The target is a DUF3343 domain-containing protein from Dethiosulfovibrio, or possibly one domain of it.

Target sequence: MSEKAYALFQTQSDAQRLHRVLREREISHDVSPTPRDLSRSCGMALRFSITEVTAVSRIAESIKVPIEIAKSPDPPRLGKSSSINVPV

Starting nanobody, numbered sequentially along the chain: QVQLVESGGGLVQAGGSLRLSCAASGRTSSIFSMGWFRQAQGKEREFVATIYLSYDITYYTNSVKGRFTISRDDATNTVYLQMNSLKPEDTAIYYCAASQGGRIRQNPPPGYYDYWGQGTQVTVSS

This is the structural model for those sequences.
């Protein structure tokens, strides 16, 4: 029930921008070190309940902050074969 | 393993509408997201739209915002792309894709997706 998700960023500036807007809109979250298993260039992440994922995603898009949202640990991919022959 | 089958492509006049369907079968409970890409003759495959199924979060490439809508049918393992106000530049092969990855991204690259359909042709005449 209290499962957590992380917003991950390319830059600390982007993380601080989204953090500020989330505080202003009273979206419950914490500033957190980026979990080691999530592998991003920015060490600042935002941690929030999985129930806030939709709100965080919409706000980030509206202020044009690129994010990636993940859980920790990062689930392994099933069927990761390269047989998907994507036409290029 | 997941299988994806697109349908609904065809020839339509500019300003018209089409609805593409993508039916998923196999291990569909493992699908985290589904999306649409398109490839016009002589161009690279480009992102069109994606939906993150558990969250009902959608993203679109800028050129289709306001015209295209991605949706899903809760009763089936089917995702749709409603394409309105079609333009000749929308002419392409449209591919359905599915990912088992657990990350939400705003503009996922093709390598993010694990399964692909065979594609359905959409041709928009002037």
């Amino acid at each position: 029930m209290s499962e957590k998700a992380y917003a991950l960023f390319q830059t600390q500036s982007d993380a601080q921008r989204l953090h500020r807007v989330l505080r202003e809109r009273e979206i419950s979250h914490d500033v957190s070190p980026t979990p080691r298993d999530l592998s991003r260039s920015c060490g600042m992440a935002l941690r929030f309940s999985i129930t806030e994922v939709t709100a965080v995603s919409r706000i980030a898009e509206s202020i044009k902050v690129p994010i990636e949202i993940a859980k920790s640990p990062d689930p392994p991919r099933l069927g990761k074969s390269s047989s998907i022959n994507v036409p290029v | 393993q997941v299988q994806l089958v697109e349908s609904g492509g065809g020839l339509v006049q500019a300003g018209g509408s089409l609805r593409l369907s993508c039916a998923a079968s196999g291990r569909t409970s493992s699908i985290f997201s589904m999306g649409w890409f398109r490839q016009a003759q002589g161009k690279e495959r480009e992102f069109v739209a994606t939906i993150y199924l558990s969250y009902d979060i959608t993203y679109y490439t800028n050129s289709v915002k306001g015209r295209f809508t991605i949706s899903r049918d809760d009763a089936t393992n089917t995702v749709y792309l409603q394409m309105n106000s079609l333009k000749p530049e929308d002419t392409a092969i449209y591919y359905c894709a599915a990912s088992q990855g657990g990350r939400i991204r705003q503009n996922p690259p093709p390598g993010y997706y694990d399964y692909w359909g065979q594609g359905t042709q959409v041709t928009v005449s002037s």

All structures and outcomes here are computed predictions, not measurements.

## Variant 1: R105Y

R105, in the binder's CDR3, rests against target E68. When R105Y is applied, binding is predicted to weaken, so the starting design remains the baseline. Tyrosine still touches E68, but it gives up a positive charge that probably suits this acidic neighbor.

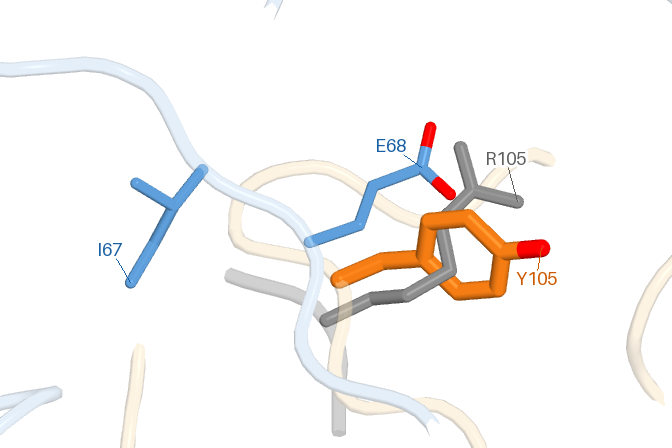
R105Y beside target I67 and E68, with the old side chain gray, the new one orange and target residues blue. Dashes in these pictures mark polar contacts in a single prediction; the text goes by what most predictions agree on, which may be fewer bonds.

## Variant 2: I104L

Consider I104L, at a CDR3 residue that lies against target I69 and shares a backbone-to-backbone hydrogen bond with it. Predicted affinity falls far below the baseline. Leucine keeps both contacts, and binder R105 gains a salt bridge to target E68, but binder I57 loses target S57 and binder D114 loses its salt bridge to target R77. Moving the side chain's branch point may disturb the fit well beyond this site.

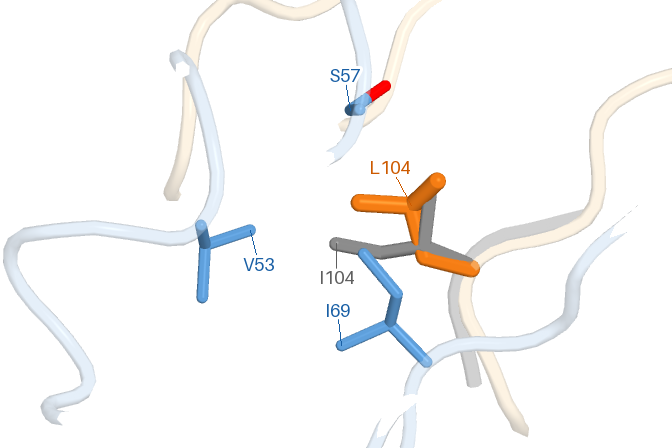
I104L with target V53, S57 and I69.

## Variant 3: Y112R

The backbone of CDR3 residue Y112 hydrogen-bonds to target R77. Once Y112R is made, the modelled interaction is undermined. That bond survives, and binder R112 and R105 both form salt bridges to target E68. However, the binder shifts: its I104 no longer nestles against target I69, and its Q106 loses a hydrogen bond to target V65. Those losses seem to outweigh the new charge pairs.

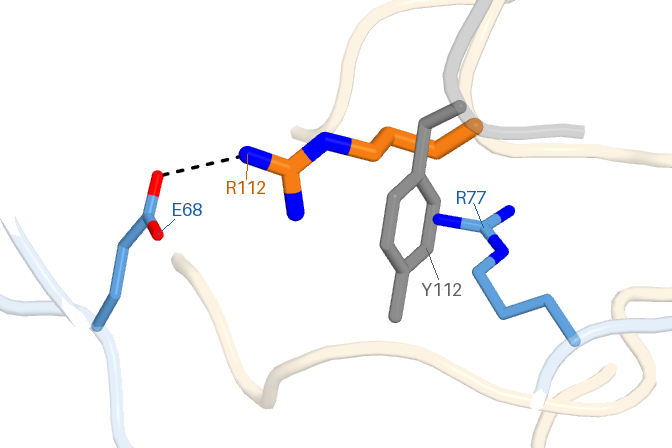
Y112R with target E68 and R77.

## Variant 4: Y59I/R103K

Y59 in CDR2 touches target E61. R103 in CDR3 lies against target L38, E68 and A70 and forms salt bridges with E68 and D74. When Y59I/R103K is applied, binding is expected to weaken sharply. The binder can no longer be placed reliably. Lysine keeps the charge but lacks arginine's broad, flat guanidinium group, which may matter, although Y59I could also be responsible.

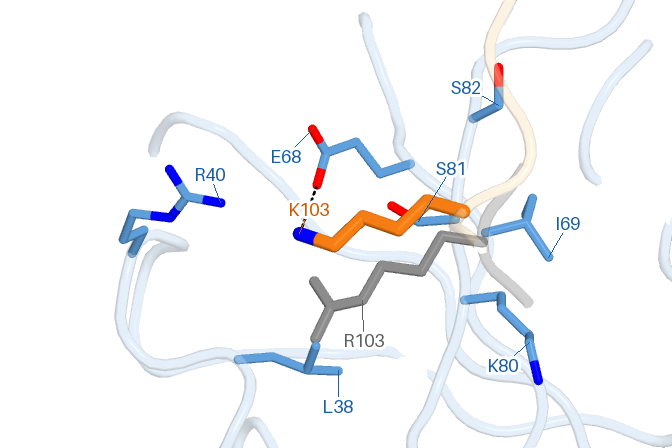
R103K with target L38, R40, E68, I69, K80, S81 and S82.

## Variant 5: Q100I/R105N

Consider Q100I/R105N in CDR3, where Q100 touches target L78 and R105 touches target E68. Relative to the baseline, computed affinity is lowered. N105 stays against E68, but I100 finds no lasting partner, and the salt bridge from binder D114 to target R77 disappears. Losing either the L78 contact or the charge at 105 could contribute.

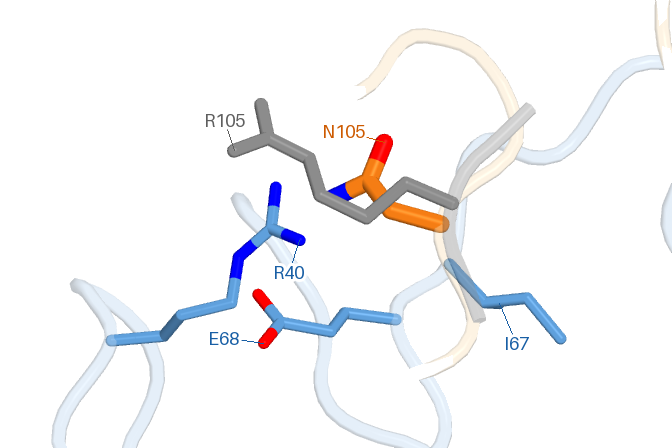
R105N with target R40, I67 and E68.

## Variant 6: N107R/Y112R

In CDR3, N107 has no stable contact with the target, while the backbone of Y112 bonds to target R77. Once N107R/Y112R is made, the predicted interaction is strengthened, and this variant becomes the baseline.

R107 forms a salt bridge with target E61, R112 trades the R77 bond for a salt bridge with target E68, and binder Q106 gains a hydrogen bond to the backbone of target I67. Since Y112R alone fares worse, N107R makes the difference in this pairing, perhaps by anchoring the loop at another acidic site. Whether it would help without Y112R is untested.

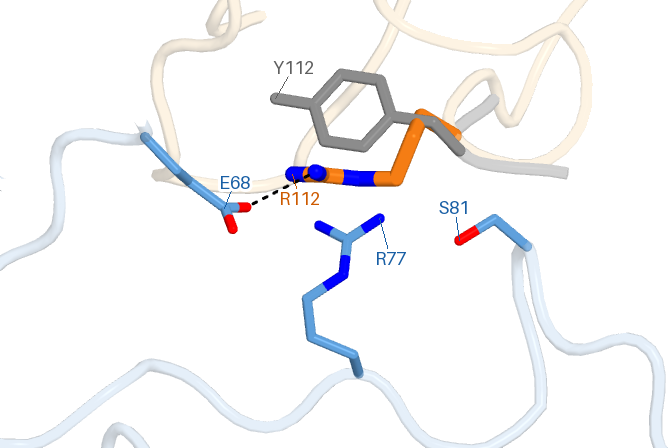
Y112R with target E68, R77 and S81.

## Variant 7: Y55M

In the new baseline, CDR2 residue Y55 leans on target V53. When Y55M is applied, modelled binding weakens greatly, and no dependable bound arrangement emerges. Methionine is hydrophobic too, but its flexible chain may cover this helix surface less well than tyrosine does.

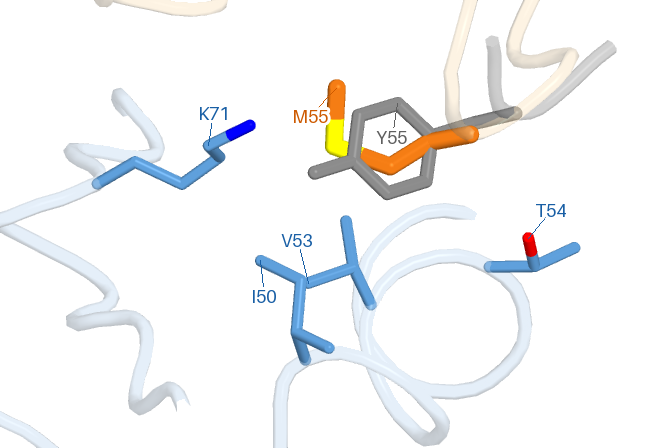
Y55M with target I50, V53, T54 and K71.

## Variant 8: I57M/Q106S

Consider I57M/Q106S. I57 in CDR2 sits against target V53, T54 and S57, while Q106 in CDR3 touches target P66 and hydrogen-bonds to the backbone of V65 and I67. Predicted affinity drops steeply, and the binder's position becomes uncertain. Serine is probably too short to make glutamine's bonds, and methionine may fit the helix poorly, but the effects cannot be separated.

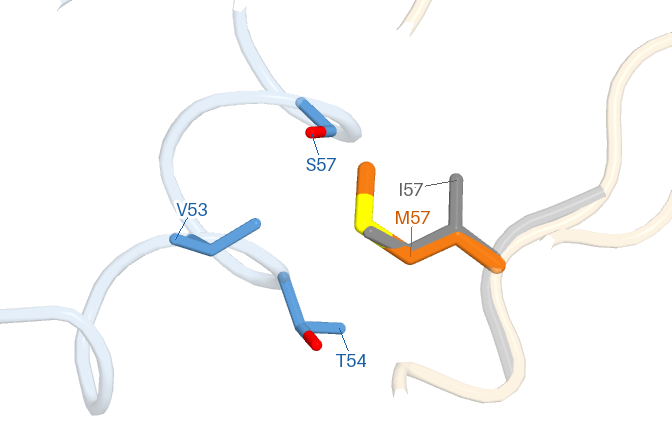
I57M laid onto the baseline's pose, with target V53, T54 and S57.

## Variant 9: R105T/Y113F

Binder R105 touches target E68 but also sits near the like charge of target R40. Y113, also in CDR3, makes no persistent contact. Once R105T/Y113F is made, the computed interaction is undermined. T105 hydrogen-bonds to E68 and F113 remains unengaged, while binder Q106 loses its bond to target I67 and binder R107 its salt bridge to target E61. Any relief from repulsion apparently fails to offset these losses.

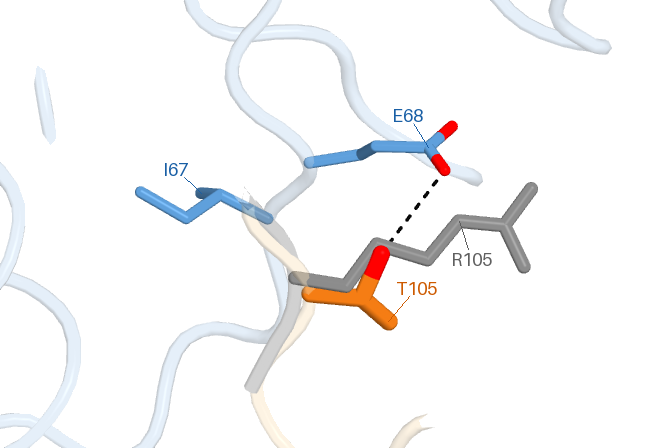
R105T with target I67 and E68.

## Variant 10: G111K

G111 in CDR3 has no regular partner on the target. When G111K is applied, binding is predicted to strengthen, and the mutation joins N107R/Y112R in the baseline. Lysine has no regular partner either, so contacts do not explain the gain. Replacing glycine might stiffen the loop, or the added charge might favor the acidic site from a distance.

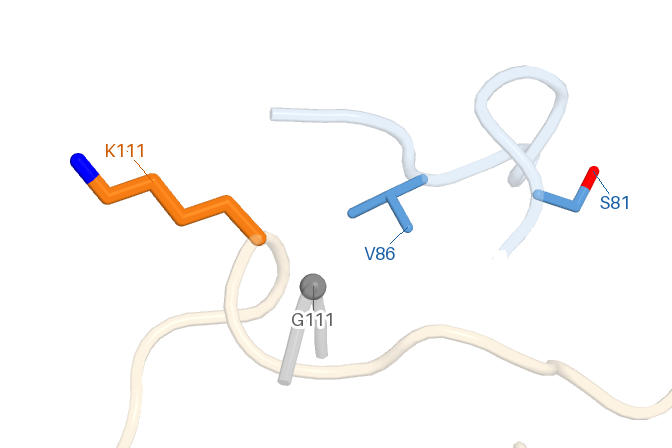
G111K with target S81 and V86.

## Variant 11: R103N

Consider R103N, which replaces the binder arginine that touches target L38, E68 and A70 and pairs with E68 and D74. Relative to the baseline, expected affinity is much lower, and there is no trustworthy placement of the binder. This single mutation shows that the position matters in its own right. Short, neutral asparagine presumably supplies neither the reach nor the charge.

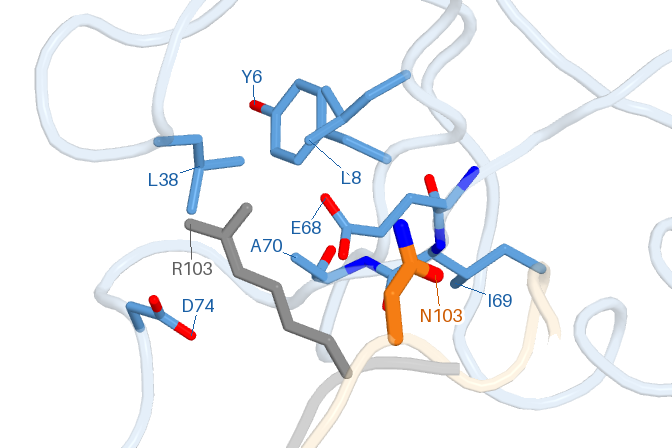
R103N laid onto the baseline's pose, with target residues including L38, E68, A70 and D74.

## Variant 12: S30Y/S99R

Neither S30 in CDR1 nor S99 in CDR3 consistently touches the target in this baseline. Once S30Y/S99R is made, the predicted interaction is severely undermined. The complex is too uncertain to read, and the old contacts offer no explanation. Larger side chains might crowd the interface or reshape the binder's own loops.

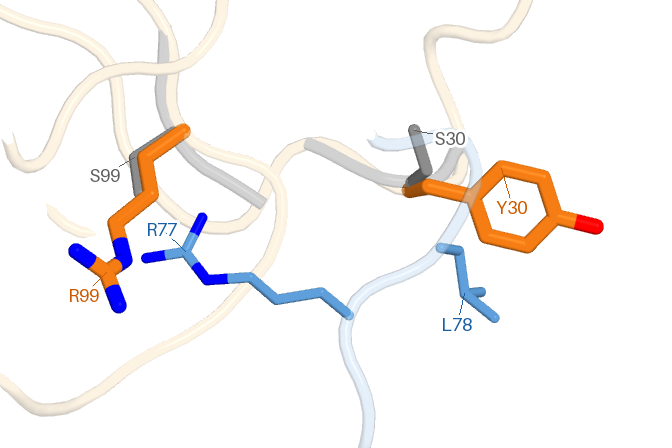
S30Y/S99R laid onto the baseline's pose, with target R77 and L78.

## Variant 13: R103G

Binder R103 spans target L38 and A70 and the acidic E68 and D74. When R103G is applied, binding is expected to weaken drastically. No reliable docking remains. Glycine removes the side chain and frees the backbone, and the similar result with asparagine suggests that losing arginine's contacts is enough to do the damage.

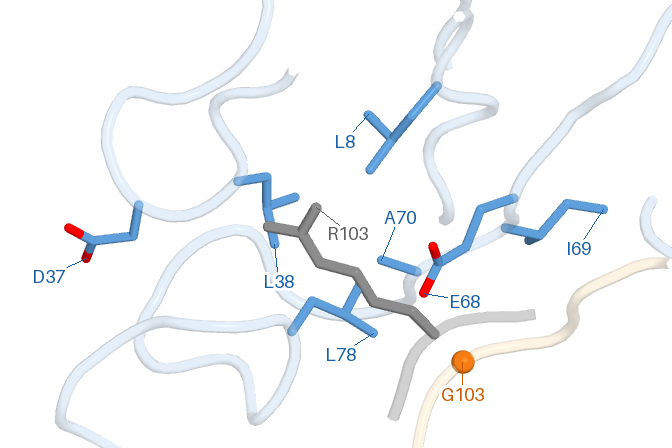
R103G with target residues including D37, L38, E68 and A70.

## Variant 14: Q106M

Consider Q106M, at the binder glutamine that touches target P66 and bonds to the backbone of V65 and I67. Computed affinity is far lower than the baseline's. Methionine settles against target A60 and E61 instead. It is similar in length but has no amide, so the hydrogen bonds are probably what this position contributes.

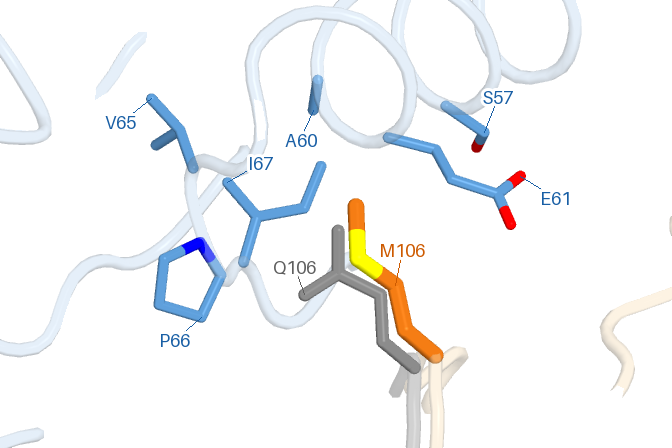
Q106M with target S57, A60, E61, V65, P66 and I67.

## Variant 15: I104F/K111D

Binder I104 pairs its backbone with that of target I69, while binder K111 has no lasting contact. Once I104F/K111D is made, the modelled interaction is badly undermined, leaving the binding geometry unresolved. Phenylalanine may be too bulky beside the target strand, and aspartate reverses the charge where lysine helps. Either could account for the drop.

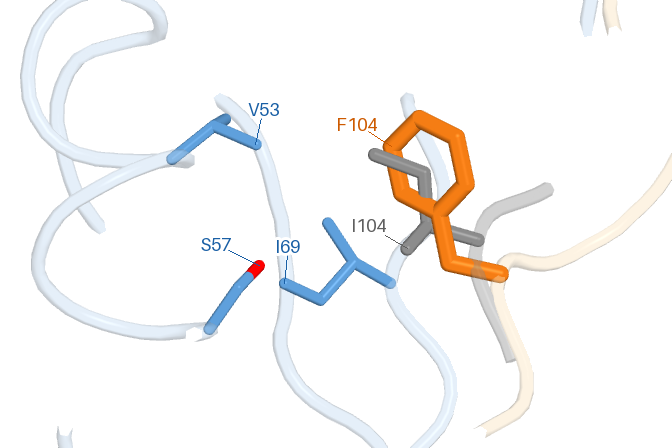
I104F laid onto the baseline's pose, with target V53, S57 and I69.

## Variant 16: I57T/R103T

Binder I57 covers target V53, T54 and S57, and binder R103 engages target L38, E68, A70 and D74. When I57T/R103T is applied, predicted binding weakens sharply, and the binder has no well-defined position. The other R103 variants suggest that losing arginine would suffice, so this says little about threonine at 57.

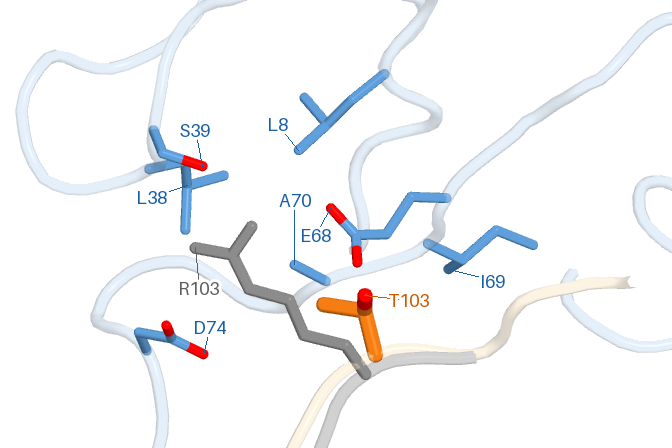
R103T laid onto the baseline's pose, with target residues including L38, E68, A70 and D74.

## Variant 17: Y55F/I104V

Consider Y55F/I104V. Binder Y55 rests on target I50 and V53, and binder I104 makes its backbone bond to target I69. Predicted affinity is greatly lowered, with no credible bound arrangement. The mutations remove only a hydroxyl and a methyl group, which suggests that one or both sites need a very exact fit.

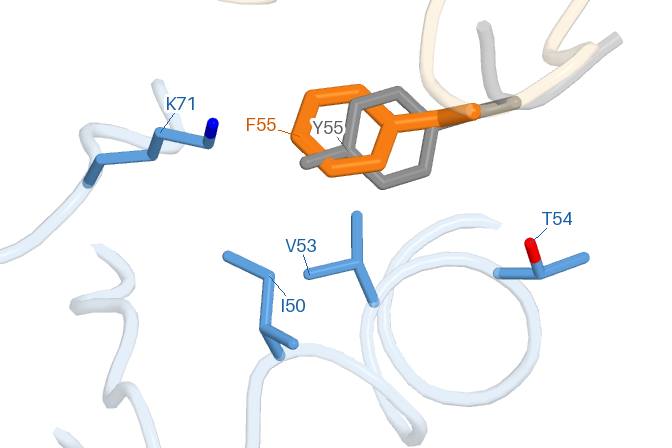
Y55F with target I50, V53, T54 and K71.

## Variant 18: R105L/R107K

Binder R105 now only grazes target I67 and E68, while binder R107 forms a salt bridge with target E61. Once R105L/R107K is made, the computed interaction is strongly undermined. L105 touches E68, but K107 holds no stable contact, and binder Q106 loses its bond to target I67. Lysine may lack the reach or geometry to hold E61, though the charge lost at 105 could contribute too.

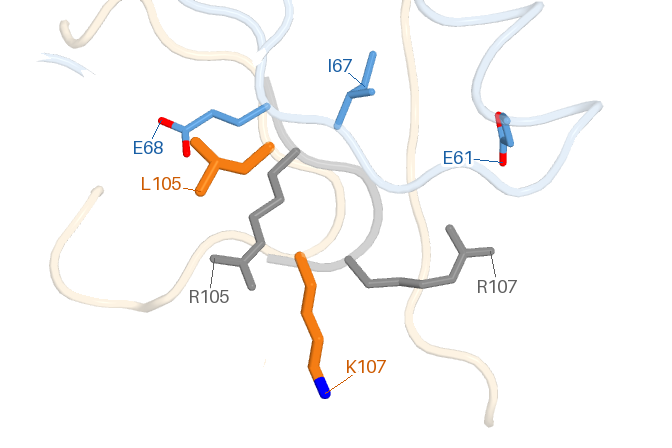
R105L/R107K with target E61, I67 and E68.

## The resulting design

The best design carries N107R/G111K/Y112R and is predicted to bind better than the starting nanobody, with a confidently modelled interface.

Final sequence: QVQLVESGGGLVQAGGSLRLSCAASGRTSSIFSMGWFRQAQGKEREFVATIYLSYDITYYTNSVKGRFTISRDDATNTVYLQMNSLKPEDTAIYYCAASQGGRIRQRPPPKRYDYWGQGTQVTVSS

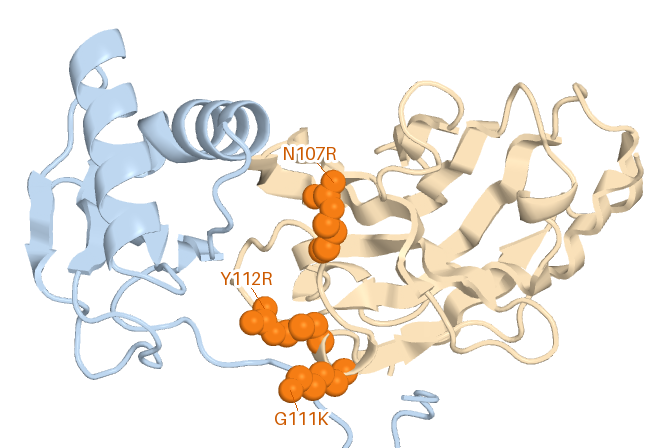
The final complex, with the target pale blue, the binder pale orange and the side chains that differ from the start as orange spheres.

## What this target wants from a binder

The predictions favor a positively charged CDR3 facing the target's acidic residues. Binder R103 pairs with target E68 and D74 while lying against L38 and A70, and every variant that replaces it fares far worse. Arginines at binder positions 107 and 112 add salt bridges to target E61 and E68 and help as a pair. Lysine at 111 is favored without any steady contact.

They also favor precise contacts with the target's backbone: a glutamine amide at binder position 106 for target V65 and I67, and isoleucine at 104, where the main chain pairs with target I69. In CDR2, the best design keeps Y55 and I57 against the helical surface of target I50, V53, T54 and S57, and Y59 against target E61, although I57 and Y59 are only changed alongside other residues. Framework K65 pairs with target E61 and framework R45 touches target P87, but neither is tested.

The predictions argue against removing positive charge from CDR3, introducing Y112R alone, making position 106 hydrophobic, putting methionine at 55, or enlarging S30 and S99 together. Even conservative changes such as I104L and Y55F/I104V are strongly disfavored, so side-chain shape appears to matter here along with chemical class.